# Editing a minibinder against a bacterial carbohydrate-binding domain-containing protein

The starting design is a helical, 93-residue minibinder that lays its first helix against a bacterial carbohydrate-binding domain-containing protein.

Target sequence: MNTANSLRAMAALAALAACAAGQQLPRYDIQRTPGAITIDARLDEPAWRKAPSVGEFHFYDDEGAEREQTIARLLWDDENLYVSYYCRDRHISAYVTERHGPVSNDDCVEIFISPNPAKVTNYYTFEINAIGAMLNRCKTDWWTGPPTWEPEGVRYRTTFHGLPKKNESADDEYWIVEMAIPFRNFSRDAVHTPPRPGDLWRLNLNRTGGITNALSSTWSPLAPPAKTFHSPESFGWVRFVVREP

Starting binder: MITKKEFRKELKFLNLLIKKKAKQNGIVSPRLAKAREKAMEKIENMSDEEFDEKAEKAIKHGEALLEVIDTAEDFDEEVAEQLAKILESIAKL

Here is the predicted structure of the unmutated complex.
């Protein structure tokens, strides 16, 4: 490791910390991927291996229950935001197979995206359960009734090691979600689509356990007394960056 | 022709799902919590013969529970009250 690269990394961390010092919200630099990301839920691309995780997920309803690790990463290129989740899970439970079904009844991961920090309450949601059903909504229009917003070109896949069941599970180990979201889906709210290097968004990454371990956790912790993922005031900061190879 | 064993498993699933949804939405309903316990106790204490006589009503109530859970857009106090009433009907079979 050479000294110049170490100093650049330290300077980037210091700049991110200084930018967010008054907010007490977590920060993450989303690295631009130099190569293609195949959405197959294998996460074997070099860019995924090099991206740091967002860090610890925070449980807000934990009263001594066993916490299962979630490792999430983000990447971007000129077309897409990429997100991956690796979810440790000994008892995968999922039953919802219908698009736009109640996927959060299951083991489920979510990304809630506010692409314009000046209007943080204008956010978009993508929720994917362990067996590959997705629900999406757009907060800028409406939150009650059936979803009326349909994003274009979203790709997603799940893989699991285990046997997901409706109400009982085997000894499982993990499940993975990988997703690509075209930036053009955010043109109503985002200042730039695609983002430019240095652009800031607000977002959160969420996990709800199914009925076999019904704990809820988020990358950016919820400020008490909040008990819902729909808490845009708690969304963390992300910055779109280009890093040296 | 659902058996008592099969219905008991489905009711247990529905009870766990209701517990999850109430917790996630900050709903504290002693009526709902009690109704969940009493419905489960009723089914557990039935003989297989007694259950077979009442199976059609039990199935109807189980289907109503799932429909409320799956179609509710917000799990609020009104939904909790609807679920409690259905569970109380199971407890009175």
């Amino acid at each position: 490791m050479n000294t110049a690269n170490s100093l650049r990394a330290m300077a980037a961390l210091a700049a991110l910390a200084a930018c967010a010092a008054g907010q007490q919200l977590p920060r993450y630099d989303i690295q631009r991927t130099p190569g293609a990301i195949t959405i197959d839920a294998r996460l074997d691309e070099p860019a995924w291996r090099k991206a740091p995780s967002v860090g610890e997920f925070h449980f807000y309803d934990d009263e001594g229950a066993e916490r299962e690790q979630t490792i999430a990463r983000l990447l971007w290129d000129d077309e897409n935001l990429y997100v991956s989740y690796y979810c440790r899970d000994r008892h995968i439970s999922a039953y919802v197979t219908e698009r736009h079904g109640p996927v959060s009844n299951d083991d489920c991961v979510e990304i809630f995206i506010s692409p314009n920090p000046a209007k943080v309450t204008n956010y978009y949601t993508f929720e994917i359960n362990a067996i590959g059903a997705m629900l999406n909504r757009c907060k800028t229009d409406w939150w009650t009734g059936p979803p009326t917003w349909e994003p274009e070109g979203v790709r997603y896949r799940t893989t699991f090691h285990g046997l997901p069941k409706k109400n009982e599970s085997a000894d499982d180990e993990y499940w993975i979600v990988e997703m690509a979201i075209p930036f053009r889906n955010f043109s109503r709210d985002a200042v730039h689509t695609p983002p430019r290097p240095g652009d800031l968004w607000r977002l959160n990454l969420n996990r709800t356990g199914g009925i076999t371990n019904a704990l809820s956790s988020t990358w950016s912790p919820l400020a008490p007394p909040a008990k819902t993922f729909h808490s845009p005031e708690s969304f963390g900061w992300v910055r779109f960056v280009v890093r040296e190879p | 022709m659902i058996t008592k064993k099969e219905f008991r498993k489905e009711l247990k699933f529905l009870n766990l799902l209701i517990k999850k949804k109430a917790k996630q939405n900050g709903i504290v309903s002693p009526r709902l919590a009690k109704a969940r316990e009493k419905a489960m106790e009723k089914i557990e204490n039935m003989s297989d013969e007694e259950f077979d006589e009442k199976a059609e009503k039990a199935i109807k109530h189980g289907e109503a529970l799932l429909e409320v859970i799956d179609t509710a857009e917000d799990f609020d106090e009104e939904v909790a009250e609807q679920l409690a009433k259905i569970l109380e009907s199971i407890a009175k079979l």

Along binder helix 1, F13, L16 and L17 gather around target I211, with F13 also resting on target Y95, K166 and N167. Binder E10 forms a salt bridge with target K166, while K20 hydrogen-bonds to the target backbone at S104, N105, D106 and G209. Binder K21, K23 and Q24 meet target N105, D61 and T208, respectively, and D70 reaches from helix 3 to target Y95 and P102.

All structures and binding effects here come from computational prediction, not laboratory measurement. Each mutant is compared with the parent sequence, the best design so far. Residues belong to the binder unless assigned to the target.

## 1. L16R/Q24R/D70K/E73D

The predicted effect of L16R/Q24R/D70K/E73D is a reduction in binding. The mutant cannot be placed reliably, so only the old contacts offer clues. Positive charges replace L16's hydrophobic contact with target I211 and the hydrogen-bonding side chains facing target T208 and Y95, and any of these could be unwelcome.

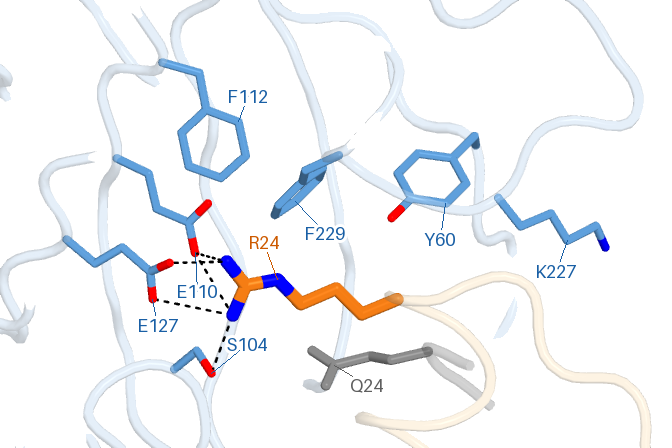
Q24R near target Y60, E110 and F229, with the old side chain gray, the new one orange and target residues blue. The close-ups each come from a single predicted structure, whose polar contacts are dashed; only those that persist from model to model count as bonds in the text.

## 2. F13V/L17M/K20R/K21T

With F13V/L17M/K20R/K21T, the binder is predicted to rank below the parent sequence, and its pose is uncertain. Valine probably covers less of target Y95 and I211 than phenylalanine does. Arginine keeps K20's charge, but its broad, flat tip may fit poorly among the target's backbone oxygens.

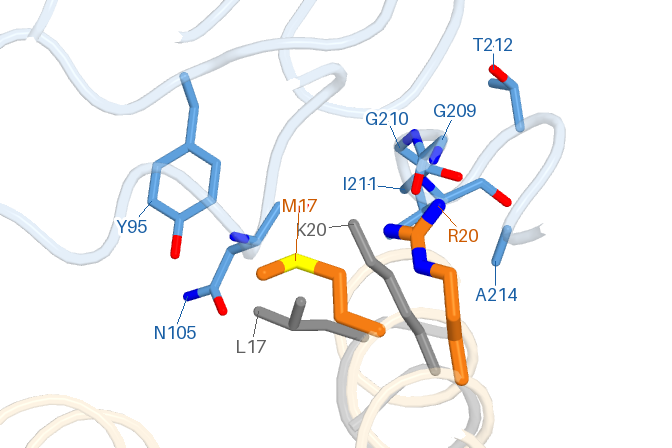
K20R and L17M overlaid on the parent's pose, near target N105, G209 and I211.

## 3. K9N/L16M/L17P/K23L

The K9N/L16M/L17P/K23L mutant looks like a step backward in the prediction, which finds no dependable placement. L17 normally lies against target N105 and I211, and proline, lacking a backbone NH, could distort the helix there. K23L also removes a positive charge beside target D61.

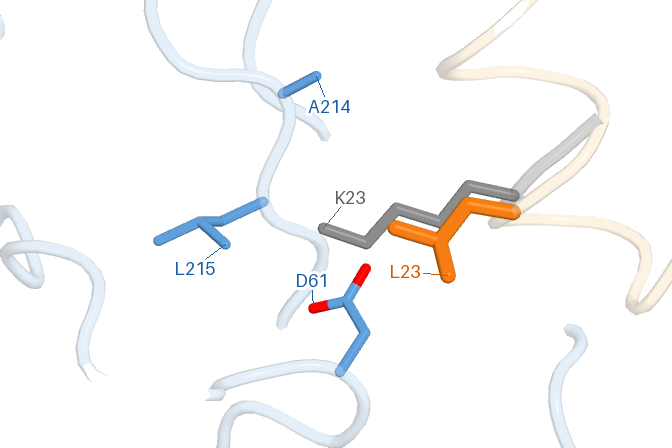
K23L overlaid on the parent's pose, near target D61, A214 and L215.

## 4. L16M/L17V/Q24I/D70L

For L16M/L17V/Q24I/D70L, we'd expect weaker binding than the parent's. No clear pose emerges, but isoleucine and leucine cannot reproduce the side-chain hydrogen bonds to target T208 and Y95, which may explain part of the loss.

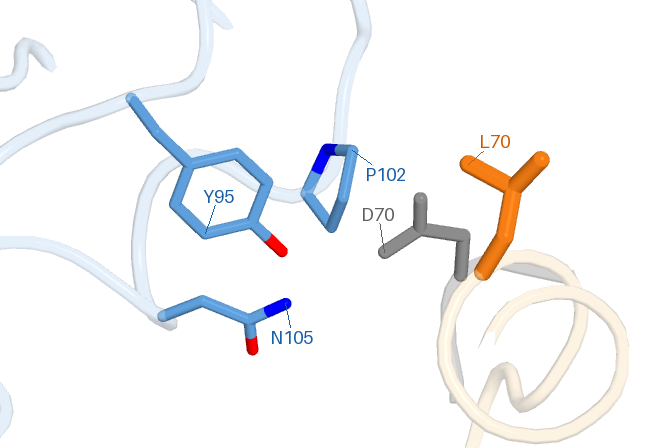
D70L overlaid on the parent's pose, near target Y95, P102 and N105.

## 5. E10F/K21I/D70N/D74H

Here E10F/K21I/D70N/D74H lowers predicted binding and leaves the pose unresolved. E10F gives up the salt bridge to target K166, and K21I the hydrogen bond to target N105. These losses could mask whatever the milder D70N does. The starting design remains the parent sequence.

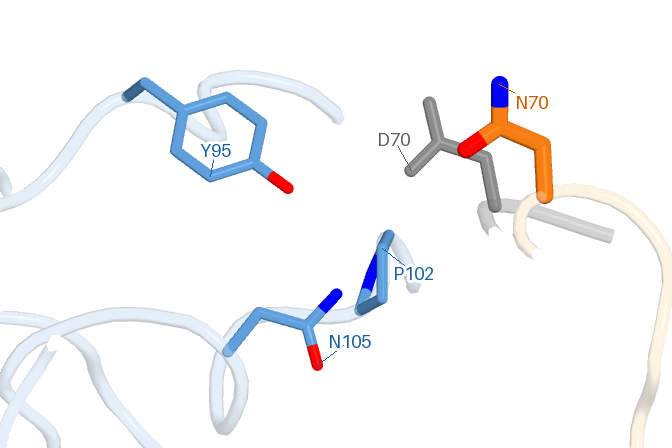
D70N beside target Y95, P102 and N105.

## 6. Q24K/V28E/D70N/A72V

The computed effect of Q24K/V28E/D70N/A72V on binding is a large improvement, and all four edits carry forward. Where Q24 hydrogen-bonds to target T208, K24 forms a salt bridge with target E110, hydrogen-bonds to target S104 and Y60 (the latter through backbone), and lies against target T208 and F229. Lysine seems well suited, offering a nonpolar stem and a compact charged tip.

N70 stays against target P102 but switches its hydrogen bond from target Y95 to N105. V72 grazes target R137, and E28 makes no lasting contact. K24 is the most plausible contributor, though it is not tested alone.

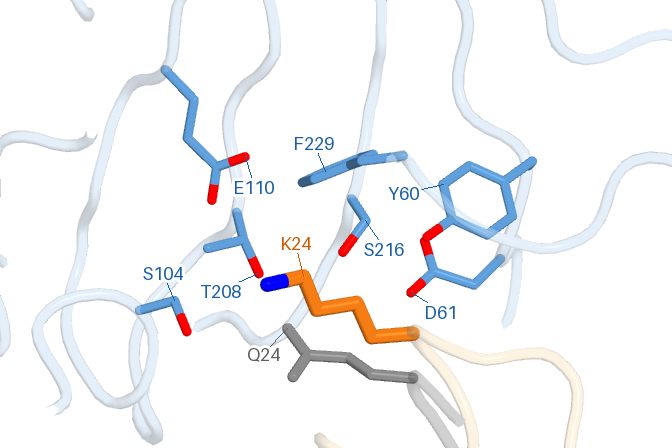
Q24K among target Y60, S104, E110, T208 and F229.

## 7. F13M/K24Q/N70D/D74N

With F13M/K24Q/N70D/D74N, the binder is predicted to rank far below the parent sequence, with no trustworthy pose. Two recent edits are reversed, removing the charge that pairs with target E110, and F13 loses its ring beside target Y95. Either could matter.

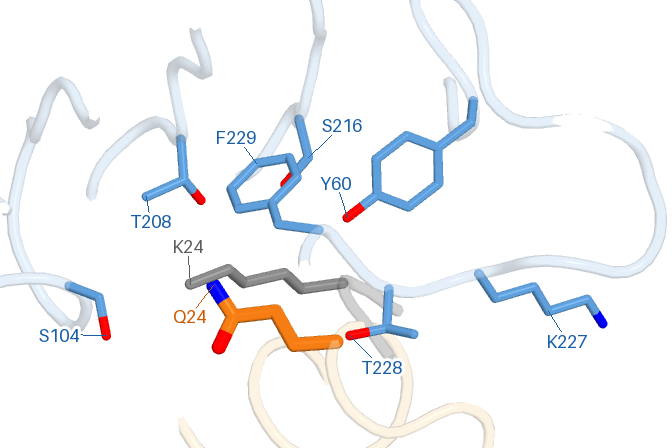
K24Q among target Y60, S104, T208 and F229.

## 8. F13L/L17S/V72D

Honestly, F13L/L17S/V72D looks like a long step backward in predicted binding. Although K24 remains, the mutant has no settled placement. Shrinking F13 and making L17 small and polar probably strips hydrophobic cover from target I211.

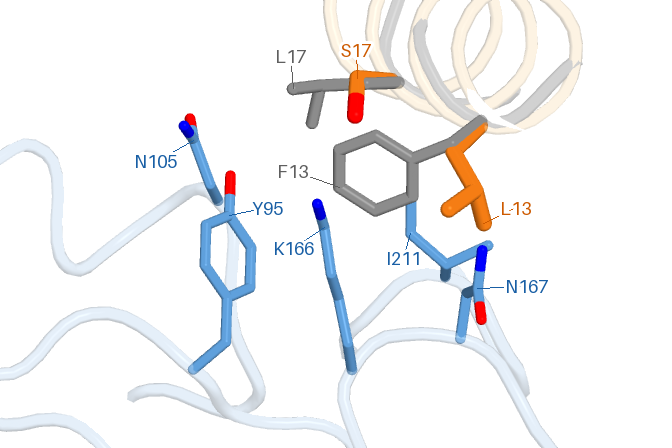
F13L and L17S overlaid on the parent's pose, near target Y95, N105 and I211.

## 9. K23N/P30E/I59E/L83A

For K23N/P30E/I59E/L83A, we'd expect stronger binding, and it becomes the parent sequence. The edited residues' contacts do not explain why. N23 only brushes target Y60, D61 and E63, where K23 rested on D61, and the other three have no steady target partner.

Elsewhere, E73 loses its contact with target R137, while D74 now forms salt bridges with target R137 and K139, so the benefit may be indirect.

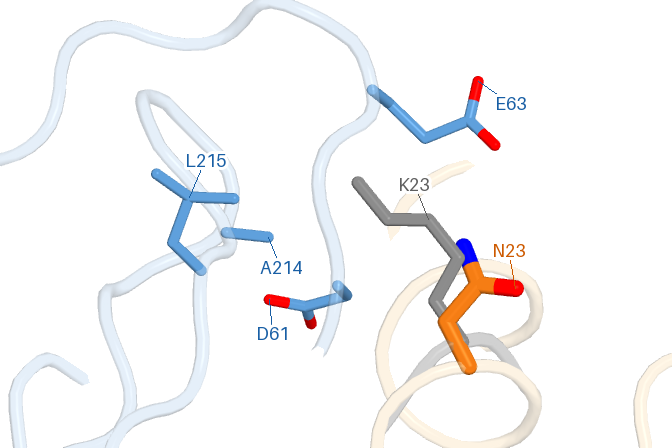
K23N beside target D61 and E63.

## 10. K24R/N25Y/I86L

Here K24R/N25Y/I86L lowers modelled binding. R24 retains lysine's polar partners, including target E110, but no longer rests on target T208. Y25 trades a hydrogen bond to target T228 for simple packing, and L17 loses contact with target I211. Since L86 has no steady target contact, the bulkier pair may be nudging helix 1 out of position.

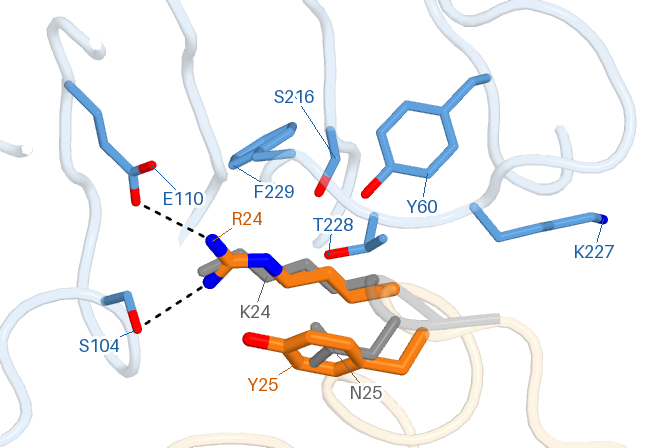
K24R and N25Y near target E110, T228 and F229.

## 11. F13E/K24H/G26V/D74K

The predicted effect of F13E/K24H/G26V/D74K is a large reduction in binding, without a reliable pose. Glutamate puts charge into a hydrophobic cluster, and histidine lacks lysine's reach and dependable charge. Valine may strain the loop where G26 bonds backbone to backbone with target K227, while K74 would face the like charges of target R137 and K139.

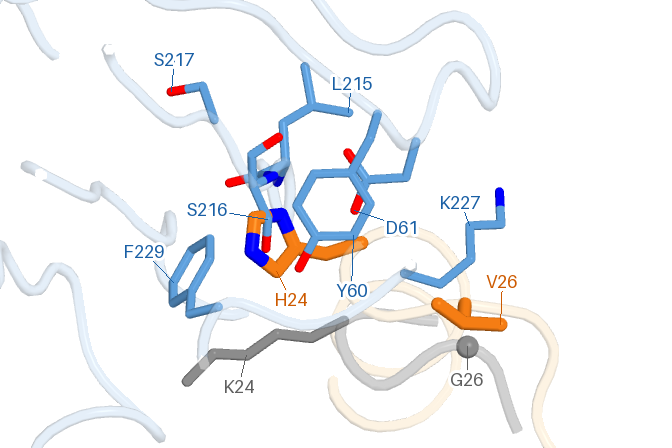
K24H and G26V overlaid on the parent's pose, near target Y60, K227 and F229.

## 12. N23K/K24R/N25Y

With N23K/K24R/N25Y, the binder is expected to rank below the parent sequence. Yet it gains salt bridges: K23 to target D61, E28 to target K227, and R24 to target E127 alongside E110. Position 24, however, loses target Y60, S104 and T208, and Y25 loses the hydrogen bond to target T228.

Precise fit may matter more than extra charge pairs. Because K24R and N25Y appear together both times, neither can take the blame alone.

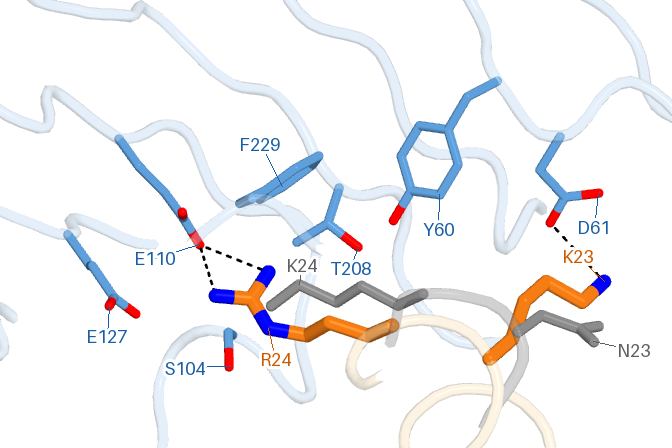
K24R and N23K near target D61, E110, E127 and F229.

## 13. K21Y/K24Y/I69Y/D74Q

The K21Y/K24Y/I69Y/D74Q mutant looks like a major setback in the prediction and cannot be positioned with confidence. Tyrosines at 21 and 69 may crowd target N105, while the other edits remove the charges paired with target E110, R137 and K139.

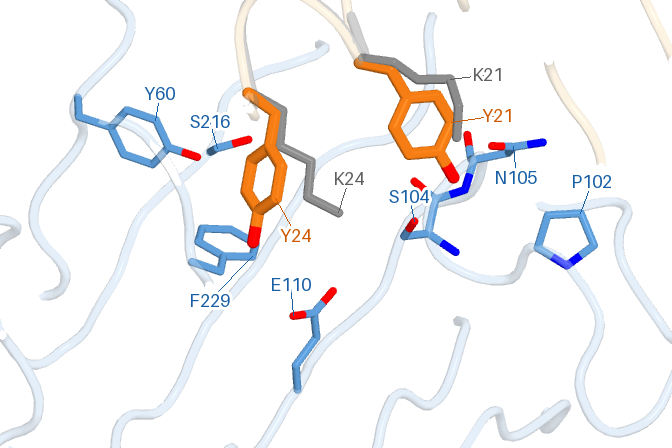
K24Y and K21Y overlaid on the parent's pose, near target N105, E110 and F229.

## 14. L17H/I69N/D74W

For L17H/I69N/D74W, we'd expect much weaker binding than the parent's. The new contacts are uncertain, but histidine is probably a poorer partner than leucine for target I211, and tryptophan cannot replace D74's salt bridges to target R137 and K139.

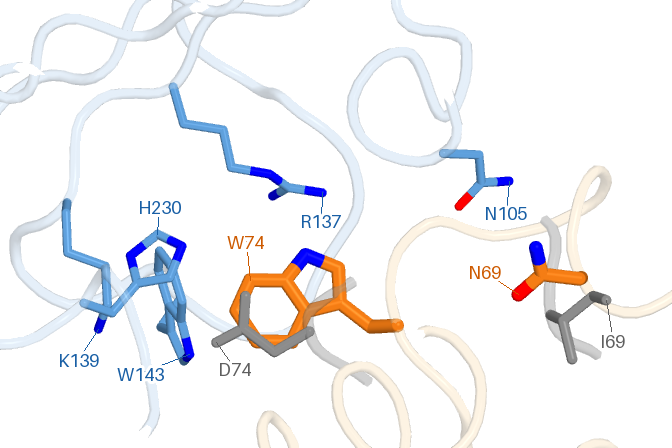
D74W and I69N near target N105, R137 and K139.

## 15. F13M/L16E/L17K/I69L

Here F13M/L16E/L17K/I69L sharply lowers predicted binding, and no convincing pose remains. The whole hydrophobic cluster around target I211 changes, with both leucines replaced by charged residues. Burying those charges against a nonpolar side chain would probably be costly.

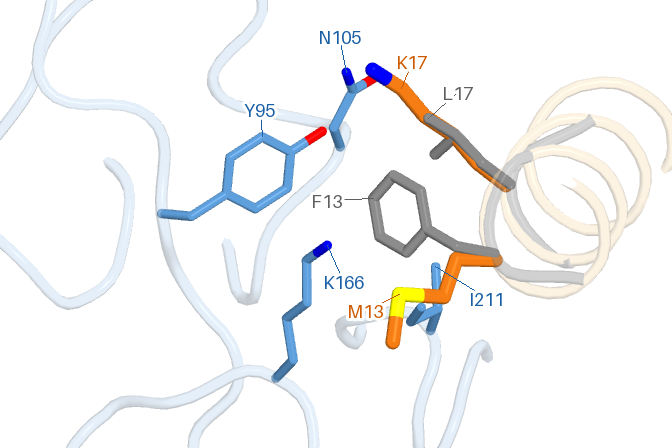
F13M and L17K overlaid on the parent's pose, near target Y95, N105 and I211.

## 16. N23K/G62L/I69V

The computed effect of N23K/G62L/I69V on binding is an improvement, and all three edits are kept. The restored K23 forms a salt bridge with target E63. V69 makes a backbone hydrogen bond with target N105, which I69 only skims. L62 has no steady target contact but may stabilize helix 3, as leucine favors helices more than glycine does.

Lysine 23 is removed in one improved mutant and restored in another, so its own contribution is unclear.

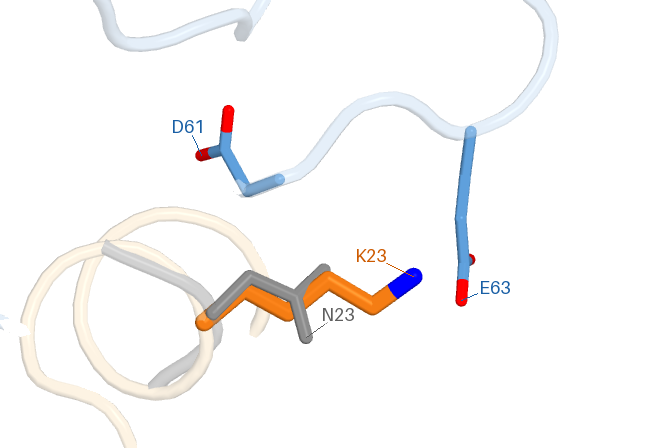
N23K beside target D61 and E63.

## What this target wants from a binder

The best design overall is mutant 16: MITKKEFRKELKFLNLLIKKKAKKNGIESERLAKAREKAMEKIENMSDEEFDEKAEKAEKHLEALLEVVNTVEDFDEEVAEQAAKILESIAKL

It carries Q24K/V28E/P30E/I59E/G62L/I69V/D70N/A72V/L83A. Its interface is confidently modelled, and its predicted binding is far better than the starting design's.

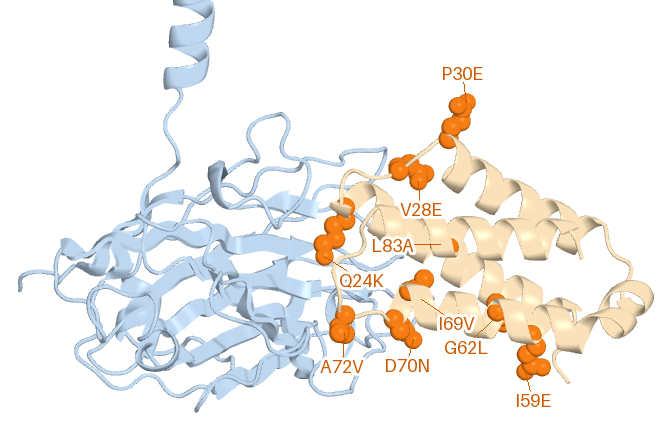
The final complex, with the target pale blue, the binder pale orange and side chains that differ from the start as orange spheres.

The predictions favor a first helix with an aromatic F13 and hydrophobic L16 and L17 around target I211, flanked by an acidic E10 for target K166. Further along, they favor lysines: K20 for the target backbone, K21 for target N105 and, most suggestively, K24 for the site lined by target Y60, S104, E110, T208 and F229.

A second patch adds support. V69 and N70 meet target N105 and P102, respectively, V72 nestles against target G101 and L135, and an acidic D74 pairs with target R137 and K139.

Because edits come in groups, these preferences are inferences. The predictions disfavor mutants that shrink or add polarity to the hydrophobic cluster, put proline in helix 1, remove D74's negative charge, or replace K20 or K24, even with arginine.